Antibody Fv variants against bacteriocin aureocin A53

The starting design is an antibody Fv that sits against a largely helical surface of bacteriocin aureocin A53 from Paenibacillus. Structures and effects are computed, not measured, with each effect resting on how a structure prediction model rates the interface.

Target sequence: MIAKIIAYIIKYGSKAWDVIKVAIGSAWSSFKAAWDAGVWKATQWLVERSVYVEIIYEALKAVFGDN

Starting design: VH: QVQLVQSGAEVKKPGASVKVSCKASGYTFTEFFMHWVRQAPGQGLEWVGWIEPEEGITFYAQKFRGRVTMTRDTSISTAYMELSRLRSDDTAVYYCARMDIEVYGFAFDYWGRGTLVTVSS VL: QAVLTQPPSVSGAPGQRVTISCTGSSSKIRGSDPVHWYQQLPGTAPKLLIYGNNKRPSGVPDRFSGSKSGTSASLAITGLQAEDEADYYCQSEEGTGLAVVFGGGTQLTVL

Backbone model:
Amino acid sequence: MIAKIIAYIIKYGSKAWDVIKVAIGSAWSSFKAAWDAGVWKATQWLVERSVYVEIIYEALKAVFGDN
Amino acid sequence: QVQLVQSGAEVKKPGASVKVSCKASGYTFTEFFMHWVRQAPGQGLEWVGWIEPEEGITFYAQKFRGRVTMTRDTSISTAYMELSRLRSDDTAVYYCARMDIEVYGFAFDYWGRGTLVTVSS
Amino acid sequence: QAVLTQPPSVSGAPGQRVTISCTGSSSKIRGSDPVHWYQQLPGTAPKLLIYGNNKRPSGVPDRFSGSKSGTSASLAITGLQAEDEADYYCQSEEGTGLAVVFGGGTQLTVL
Repeated sequence: MIAKIIAYIIKYGSKAWDVIKVAIGSAWSSFKAAWDAGVWKATQWLVERSVYVEIIYEALKAVFGDN
Repeated sequence: QVQLVQSGAEVKKPGASVKVSCKASGYTFTEFFMHWVRQAPGQGLEWVGWIEPEEGITFYAQKFRGRVTMTRDTSISTAYMELSRLRSDDTAVYYCARMDIEVYGFAFDYWGRGTLVTVSS
Repeated sequence: QAVLTQPPSVSGAPGQRVTISCTGSSSKIRGSDPVHWYQQLPGTAPKLLIYGNNKRPSGVPDRFSGSKSGTSASLAITGLQAEDEADYYCQSEEGTGLAVVFGGGTQLTVL
């Protein structure tokens, strides 16, 4: 799920962040700060906070996922 | 054991296109990024781009945007790179390489053996 | 164009220690961006040697080590052996990780 989250953020930019902000609320700014420090930092943020991984992925997939 | 098996060498004329394949085995193809890296004869490594195989999301180095297309077929665990409007300076060995972003970040832990693409007039 | 600068060649005698530098500008390598190293033996694909500045994958001998200080990274090889004769590449990500960047490569000769 983490690789897919990273790919969605890269593809959709600010639109992906709008979805993430709604999905995880106040935690979004911490995740954005990790992303701005580097993709590996953002990956570590998700590994350490695994409760958010499924929440973020399902939210992004619901908005941007095509079948 | 992880393997990346690439298609055979290609000889092309300027202006043509080439499509290189990379068949993955020994791991779940859709869980890892696949990168493409090329190396002109006697020269260094040059990153071309990546594909996330489940969602089909791609990202290309600026030099190749407009000429490269990366695709995949998840039913046969195979990634593809197509380069169009070939010119002589596209002559290179083209590698596929796997990235496990959770363990290695942007490092490439497994590489294909490479596909030589020769563009000659 | 090379975004990461490596010396084009280095040499050493068997048993000696050699180092290979990898230096970027502040706009191309950031202090927080990890550096990775690859060994490429003649006629073969590159092989991951060091990742995350200083970590060795399984199967890489401990005579290979990496370090990073600011925007400058270094690969060290101790106990140099004839089979270490190869090309070595550093790699990093640019900015927020949107692109992969390789150094120009260093040819190691064992005398």

Numbering is sequential along each chain, and antibody residues are marked heavy or light. The heavy chain covers the target's N-terminal helix. Heavy F33, W50, I57 and I101 share a nonpolar face formed by target A3, I6, A7 and I10, while heavy E31 and E54 form salt bridges with target K4, and heavy E55 hydrogen-bonds to target Y8 and Y57. At a second patch, heavy F106 meets target V39, light P34 rests on target W40, and light S32 hydrogen-bonds to the backbone of target A37.

Design 1. Light T96N, in CDR-L3, is predicted to be neutral. The threonine grazes target W35, G38 and V39, whereas the asparagine settles against W35. This closer contact brings no evident advantage, and the starting design remains the best so far.

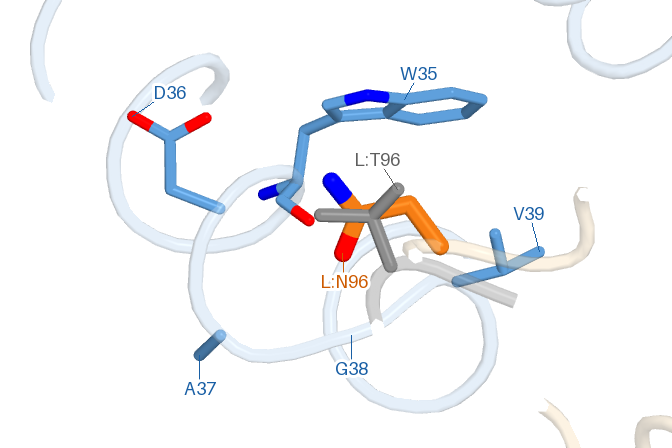
Light T96N beside target W35 to V39, with the old side chain gray, the new one orange and target residues blue. Only one of the repeated predictions is pictured each time, with dashes for its possible hydrogen bonds; a bond that most other predictions lack is treated as absent in the text.

Design 2. Light G97T makes binding more likely, by the model, and is carried forward. The CDR-L3 glycine only brushes target V39, and the threonine comes just within reach of target I10. Such faint contacts do not explain the gain, although replacing a flexible glycine with a β-branched residue may steady the loop.

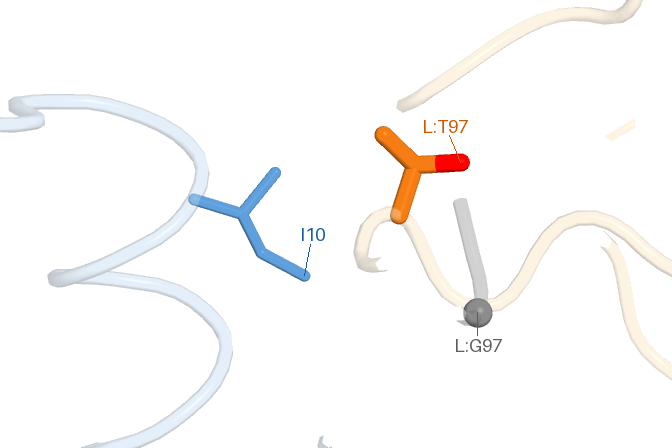
Light G97T near target I10, with the old binder laid onto the new pose.

Design 3. Heavy E55M is predicted to be deleterious and is not kept. In the best design so far, this CDR-H2 glutamate lies against target Y8, hydrogen-bonds to Y8 and Y57, and pairs with target K61. Methionine contacts target K4 and Y8 but cannot replace the polar interactions, which probably accounts for the decline. Nearby, heavy W50 loses its contact with target A7, as does heavy I57 with target Y8.

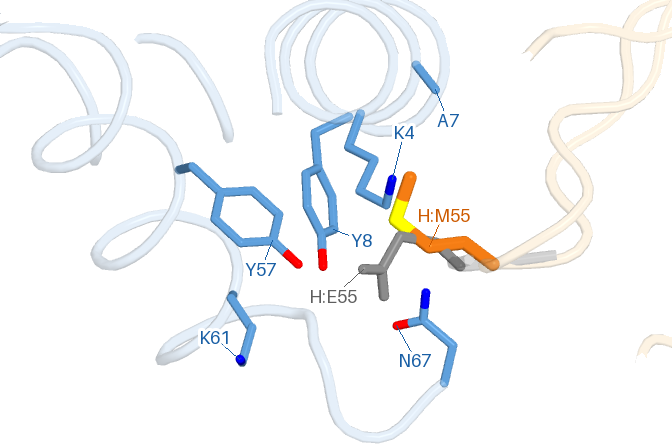
Heavy E55M with target K4, Y8, Y57 and K61.

Design 4. Heavy V103I leaves predicted binding essentially unchanged. Neither side chain at this CDR-H3 position makes a consistent contact with the target, so the extra carbon has little to act on. Heavy F106 gains a contact with target W40, but the mutation is not adopted.

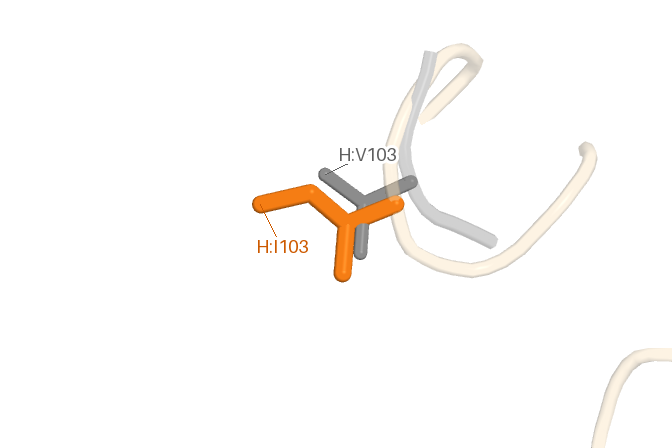
Heavy V103I, with no target residue close enough to be drawn.

Design 5. With heavy I57L, the model finds binding much less likely, and isoleucine stays. Both isomers lie against target A7, Y8 and K11 from CDR-H2, so their own contacts do not explain the size of the effect. Heavy F33 does lose target I6, which suggests that moving the side-chain branch disturbs how the helix sits on the heavy chain.

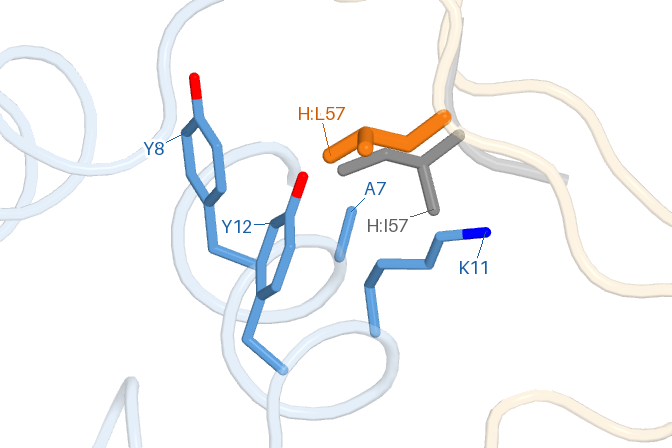
Heavy I57L with target A7, Y8, K11 and Y12.

Design 6. Heavy E52I is predicted to be strongly deleterious and is dropped. The CDR-H2 glutamate rests against target K4 and A7 in the best design so far. The model cannot place the mutant reliably, so its contacts are unknown. A β-branched side chain may fit poorly this close to the helix, but that is conjecture.

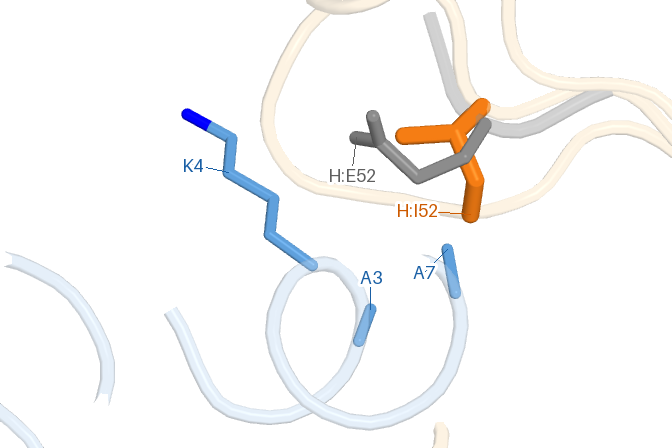
Heavy E52I with target A3, K4 and A7.

Design 7. Light T96N, now made alongside light T97, is predicted to be beneficial and is retained. Where threonine skims target I10, W35 and V39, asparagine packs against W35 and V39 and hydrogen-bonds to the W35 backbone. Heavy F106 also picks up target W40. The same mutation is neutral in design 1, which differs only in having glycine at light 97, so the neighboring threonine may position the amide for this bond.

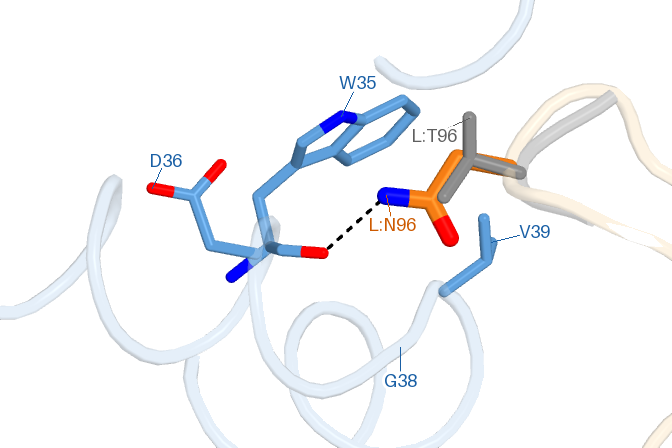
Light T96N with target W35, D36, G38 and V39.

Design 8. Heavy Y104L/F106L is more likely to bind, by the model, and both CDR-H3 mutations are carried forward. Heavy 104 goes from no consistent contact to a slight touch on target W40, while heavy 106 gives up target V39 and T43 and keeps W40. Heavy I101 now meets target T43 and hydrogen-bonds to it through its own backbone, and heavy E102 reaches target V47. In exchange, heavy E55 loses its bond to target Y57, and light N96 its packing against target V39. The smaller leucines may let the loop settle closer, though neither can be credited alone.

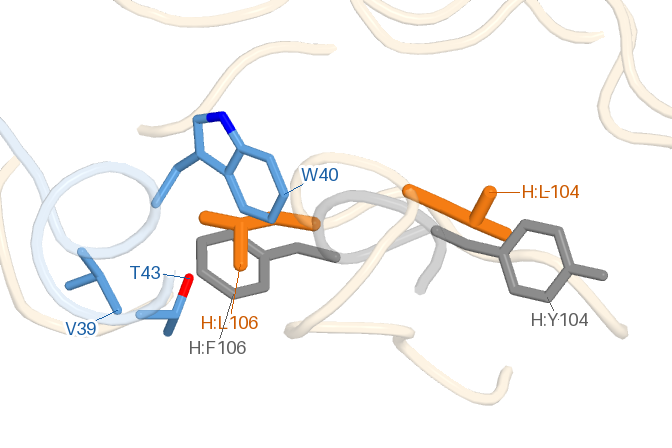
Heavy Y104L/F106L with target V39, W40 and T43.

Design 9. Heavy W50I/L106I has a large deleterious effect in the prediction and is set aside. The CDR-H2 tryptophan spans target A7 and I10, whereas isoleucine makes no lasting contact there. Heavy 106 shifts from target W40 to V39, and CDR-H3 loses its hydrogen bond to target T43 and its contact with V47. A bond gained between light R30 and the target D36 backbone does not compensate. Losing the broad indole is a plausible cause, but the two mutations are not separated.

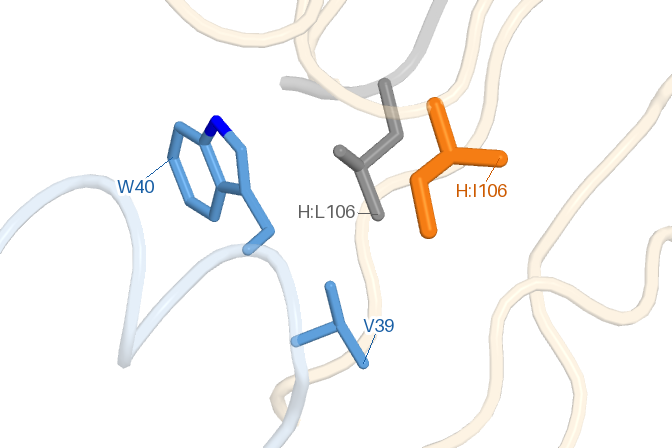
Heavy L106I with target V39 and W40.

Design 10. Light L98D is far less likely to bind, according to the model, so leucine is kept. From CDR-L3, the leucine bridges the two target patches by contacting I6, I10 and V39. Aspartate only grazes target W35 and V39, and heavy I101 loses target I2 and T43 while gaining I6. A short, charged side chain is probably ill suited to this nonpolar site, where it would shed water without finding a complementary charge.

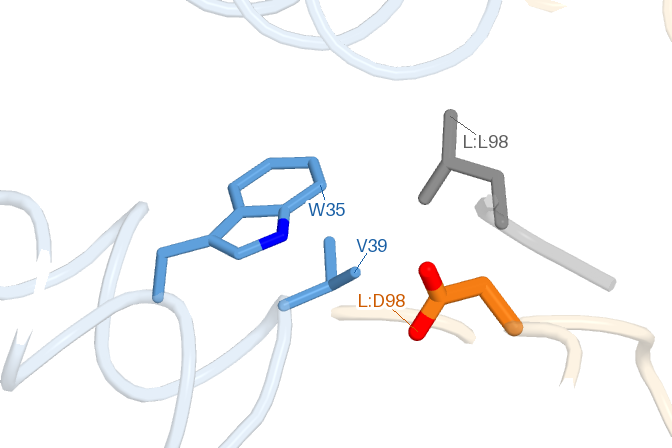
Light L98D near target W35 and V39, with the old binder laid onto the new pose.

Design 11. Heavy G105A/light R30K is predicted to be neutral, and neither mutation is kept. The added methyl in CDR-H3 turns a marginal contact with target W40 into packing. In CDR-L1, arginine lies against target A37 and hydrogen-bonds to its backbone, whereas lysine merely skirts target D36 to G38. Elsewhere, heavy F59 and light T97 gain target I10, while CDR-H3 loses target T43 and V47. These gains and losses may cancel.

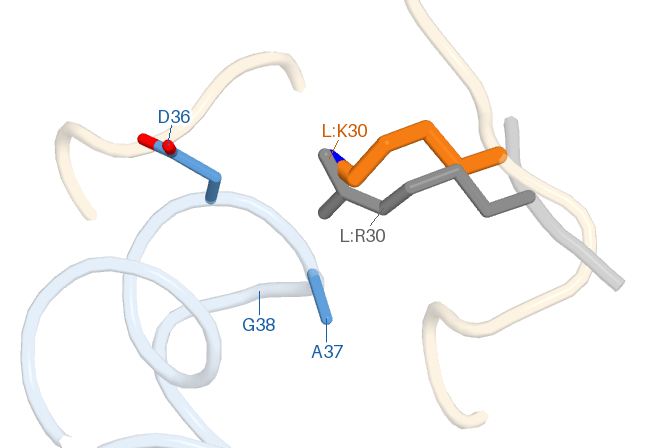
Light R30K with target D36, A37 and G38.

Design 12. Light R30P is about as likely to bind as the best design so far, by the model, and is not adopted. Proline gives up the arginine's contacts with target A37, and light E93 loses its bond to the target V39 backbone. Small gains elsewhere, including the bond from heavy E55 to target Y57, may offset this. Together with design 11, the result suggests that the arginine is dispensable.

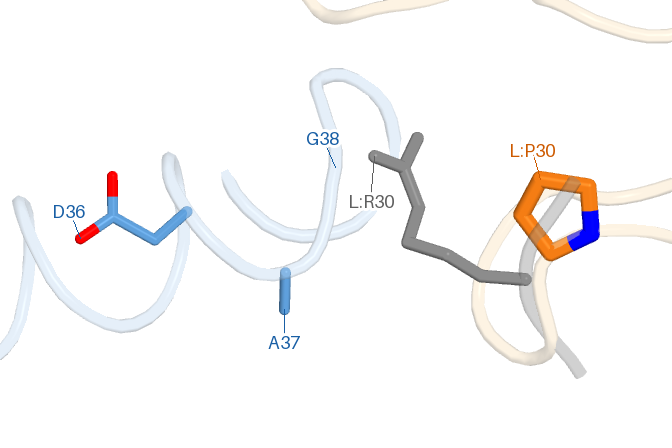
Light R30P with target D36, A37 and G38.

Design 13. For light E93R the prediction is deleterious, and glutamate stays. This CDR-L3 residue fits against target G38 and V39 and hydrogen-bonds to the V39 backbone. Arginine finds no stable contact, and light R30 also lets go of target A37. A carboxylate can accept a hydrogen bond from a backbone amide, which the longer, positively charged side chain cannot, and this may underlie the poorer fit at the target loop.

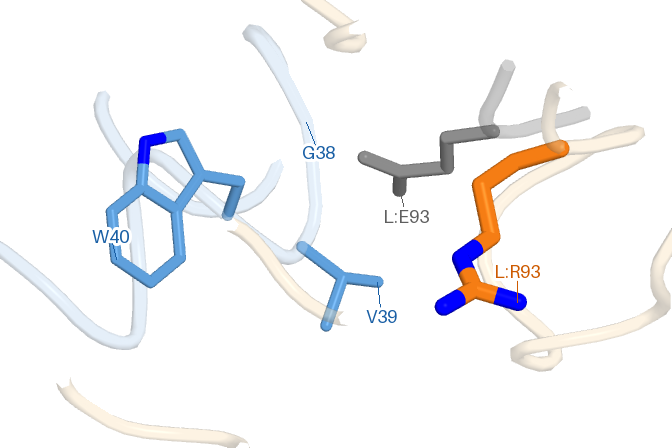
Light E93R with target G38, V39 and W40.

Design 14. Heavy E52Y comes out neutral in the model and is not carried forward. Glutamate here contacts target A7, while tyrosine spreads over A3, K4 and A7. Heavy E55 gains a salt bridge to target K4, but heavy W50 and E54 lose packing against target A7 and K4, respectively. Set beside design 6, this suggests that side-chain shape or polarity matters more than negative charge at heavy 52.

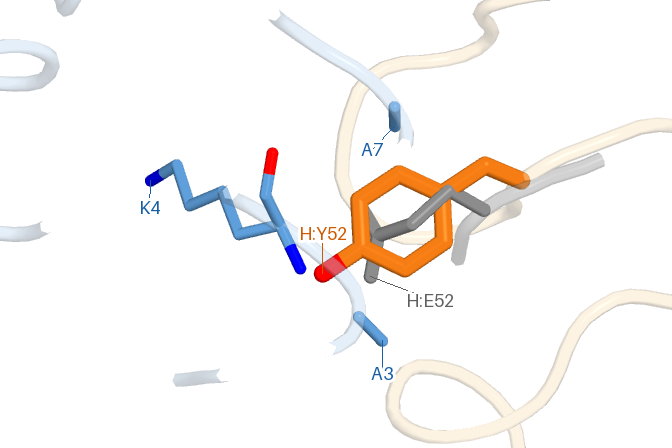
Heavy E52Y with target A3, K4 and A7.

Design 15. Heavy E54Y/light L98Y is predicted to be strongly deleterious and is discarded. The CDR-H2 tyrosine still lies against target K4 but cannot form the glutamate's salt bridge. The CDR-L3 tyrosine keeps target I6 and V39, loses I10 and hydrogen-bonds to T43, while heavy I101 loses its own bond to that threonine. The missing charge pair, crowding by the ring at light 98, or both could be responsible.

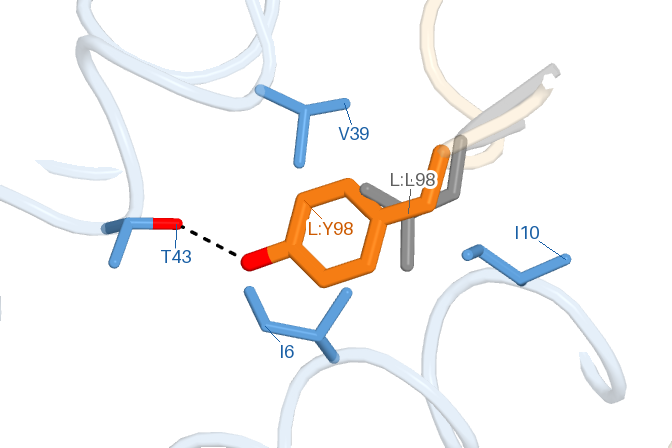
Light L98Y with target I6, I10, V39 and T43.

Design 16. Heavy W50Y/E102F makes binding much less likely in the model, and neither mutation is retained. Tyrosine at heavy 50 scarcely reaches target I10 and no longer covers A7. Phenylalanine at heavy 102, in CDR-H3, keeps target I2 but loses V47, and heavy I101 stops packing against target T43. As in design 9, removing the tryptophan accompanies a large decline, but the second mutation again prevents firm attribution.

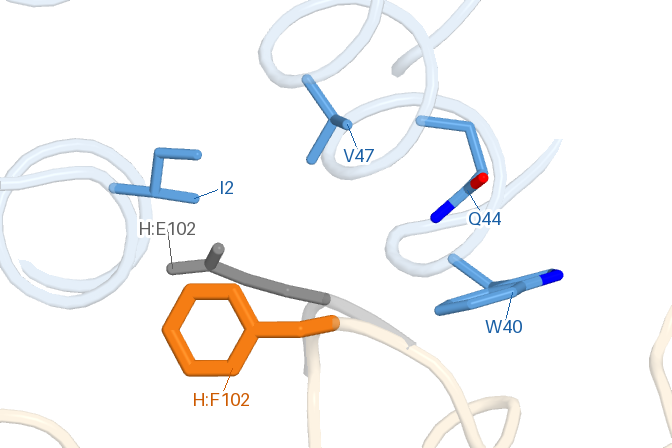
Heavy E102F with target I2, W40, Q44 and V47.

Design 17. Light S32T has no appreciable predicted effect and is not kept. Serine and threonine both sit at the fringe of the interface in CDR-L1, in glancing contact with target A37 and K41. The extra methyl appears to find nothing further to engage.

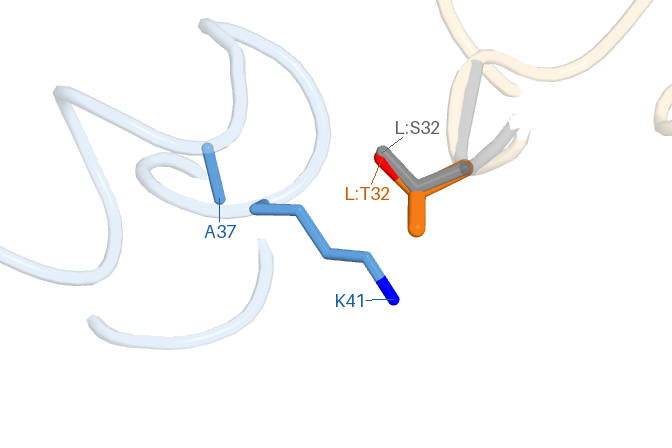
Light S32T with target A37 and K41.

The best design overall is design 8, which carries heavy Y104L/F106L and light T96N/G97T. By the model, it is far more likely to bind than the starting design, and its interface is predicted with confidence.

Final design: VH: QVQLVQSGAEVKKPGASVKVSCKASGYTFTEFFMHWVRQAPGQGLEWVGWIEPEEGITFYAQKFRGRVTMTRDTSISTAYMELSRLRSDDTAVYYCARMDIEVLGLAFDYWGRGTLVTVSS VL: QAVLTQPPSVSGAPGQRVTISCTGSSSKIRGSDPVHWYQQLPGTAPKLLIYGNNKRPSGVPDRFSGSKSGTSASLAITGLQAEDEADYYCQSEEGNTLAVVFGGGTQLTVL

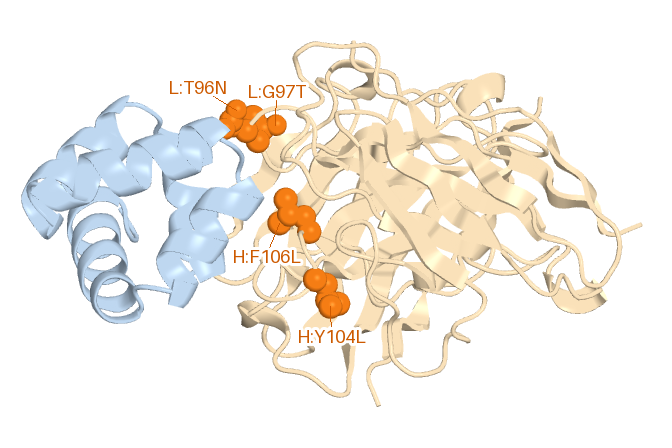
The final complex, with the target pale blue, the binder pale orange and side chains that differ from the start shown as orange spheres.

Against this target, the predictions favor closely fitted nonpolar side chains along the N-terminal helix. Heavy F33 and W50 supply aromatic surface over target A3, I6, A7 and I10, heavy 57 prefers isoleucine to leucine, and light L98 links the helix to target V39. Around this core they favor polar partners: heavy E54 for target K4, heavy E55 for target Y8, and light E93 and N96 for the backbone of target V39 and W35, with N96 helping when light T97 is present. In CDR-H3, paired leucines at heavy 104 and 106 are preferred to the original aromatics, with heavy L106 on target W40 and heavy I101 at target T43.

The predictions disfavor aspartate at light 98, arginine at light 93, methionine at heavy 55 and isoleucine at heavy 52, although tyrosine is tolerated at that last position. Replacing heavy W50 or E54 also looks risky, on evidence from double mutants alone. Light 30, light 32 and heavy 103 accept the substitutions tried, with no predicted gain.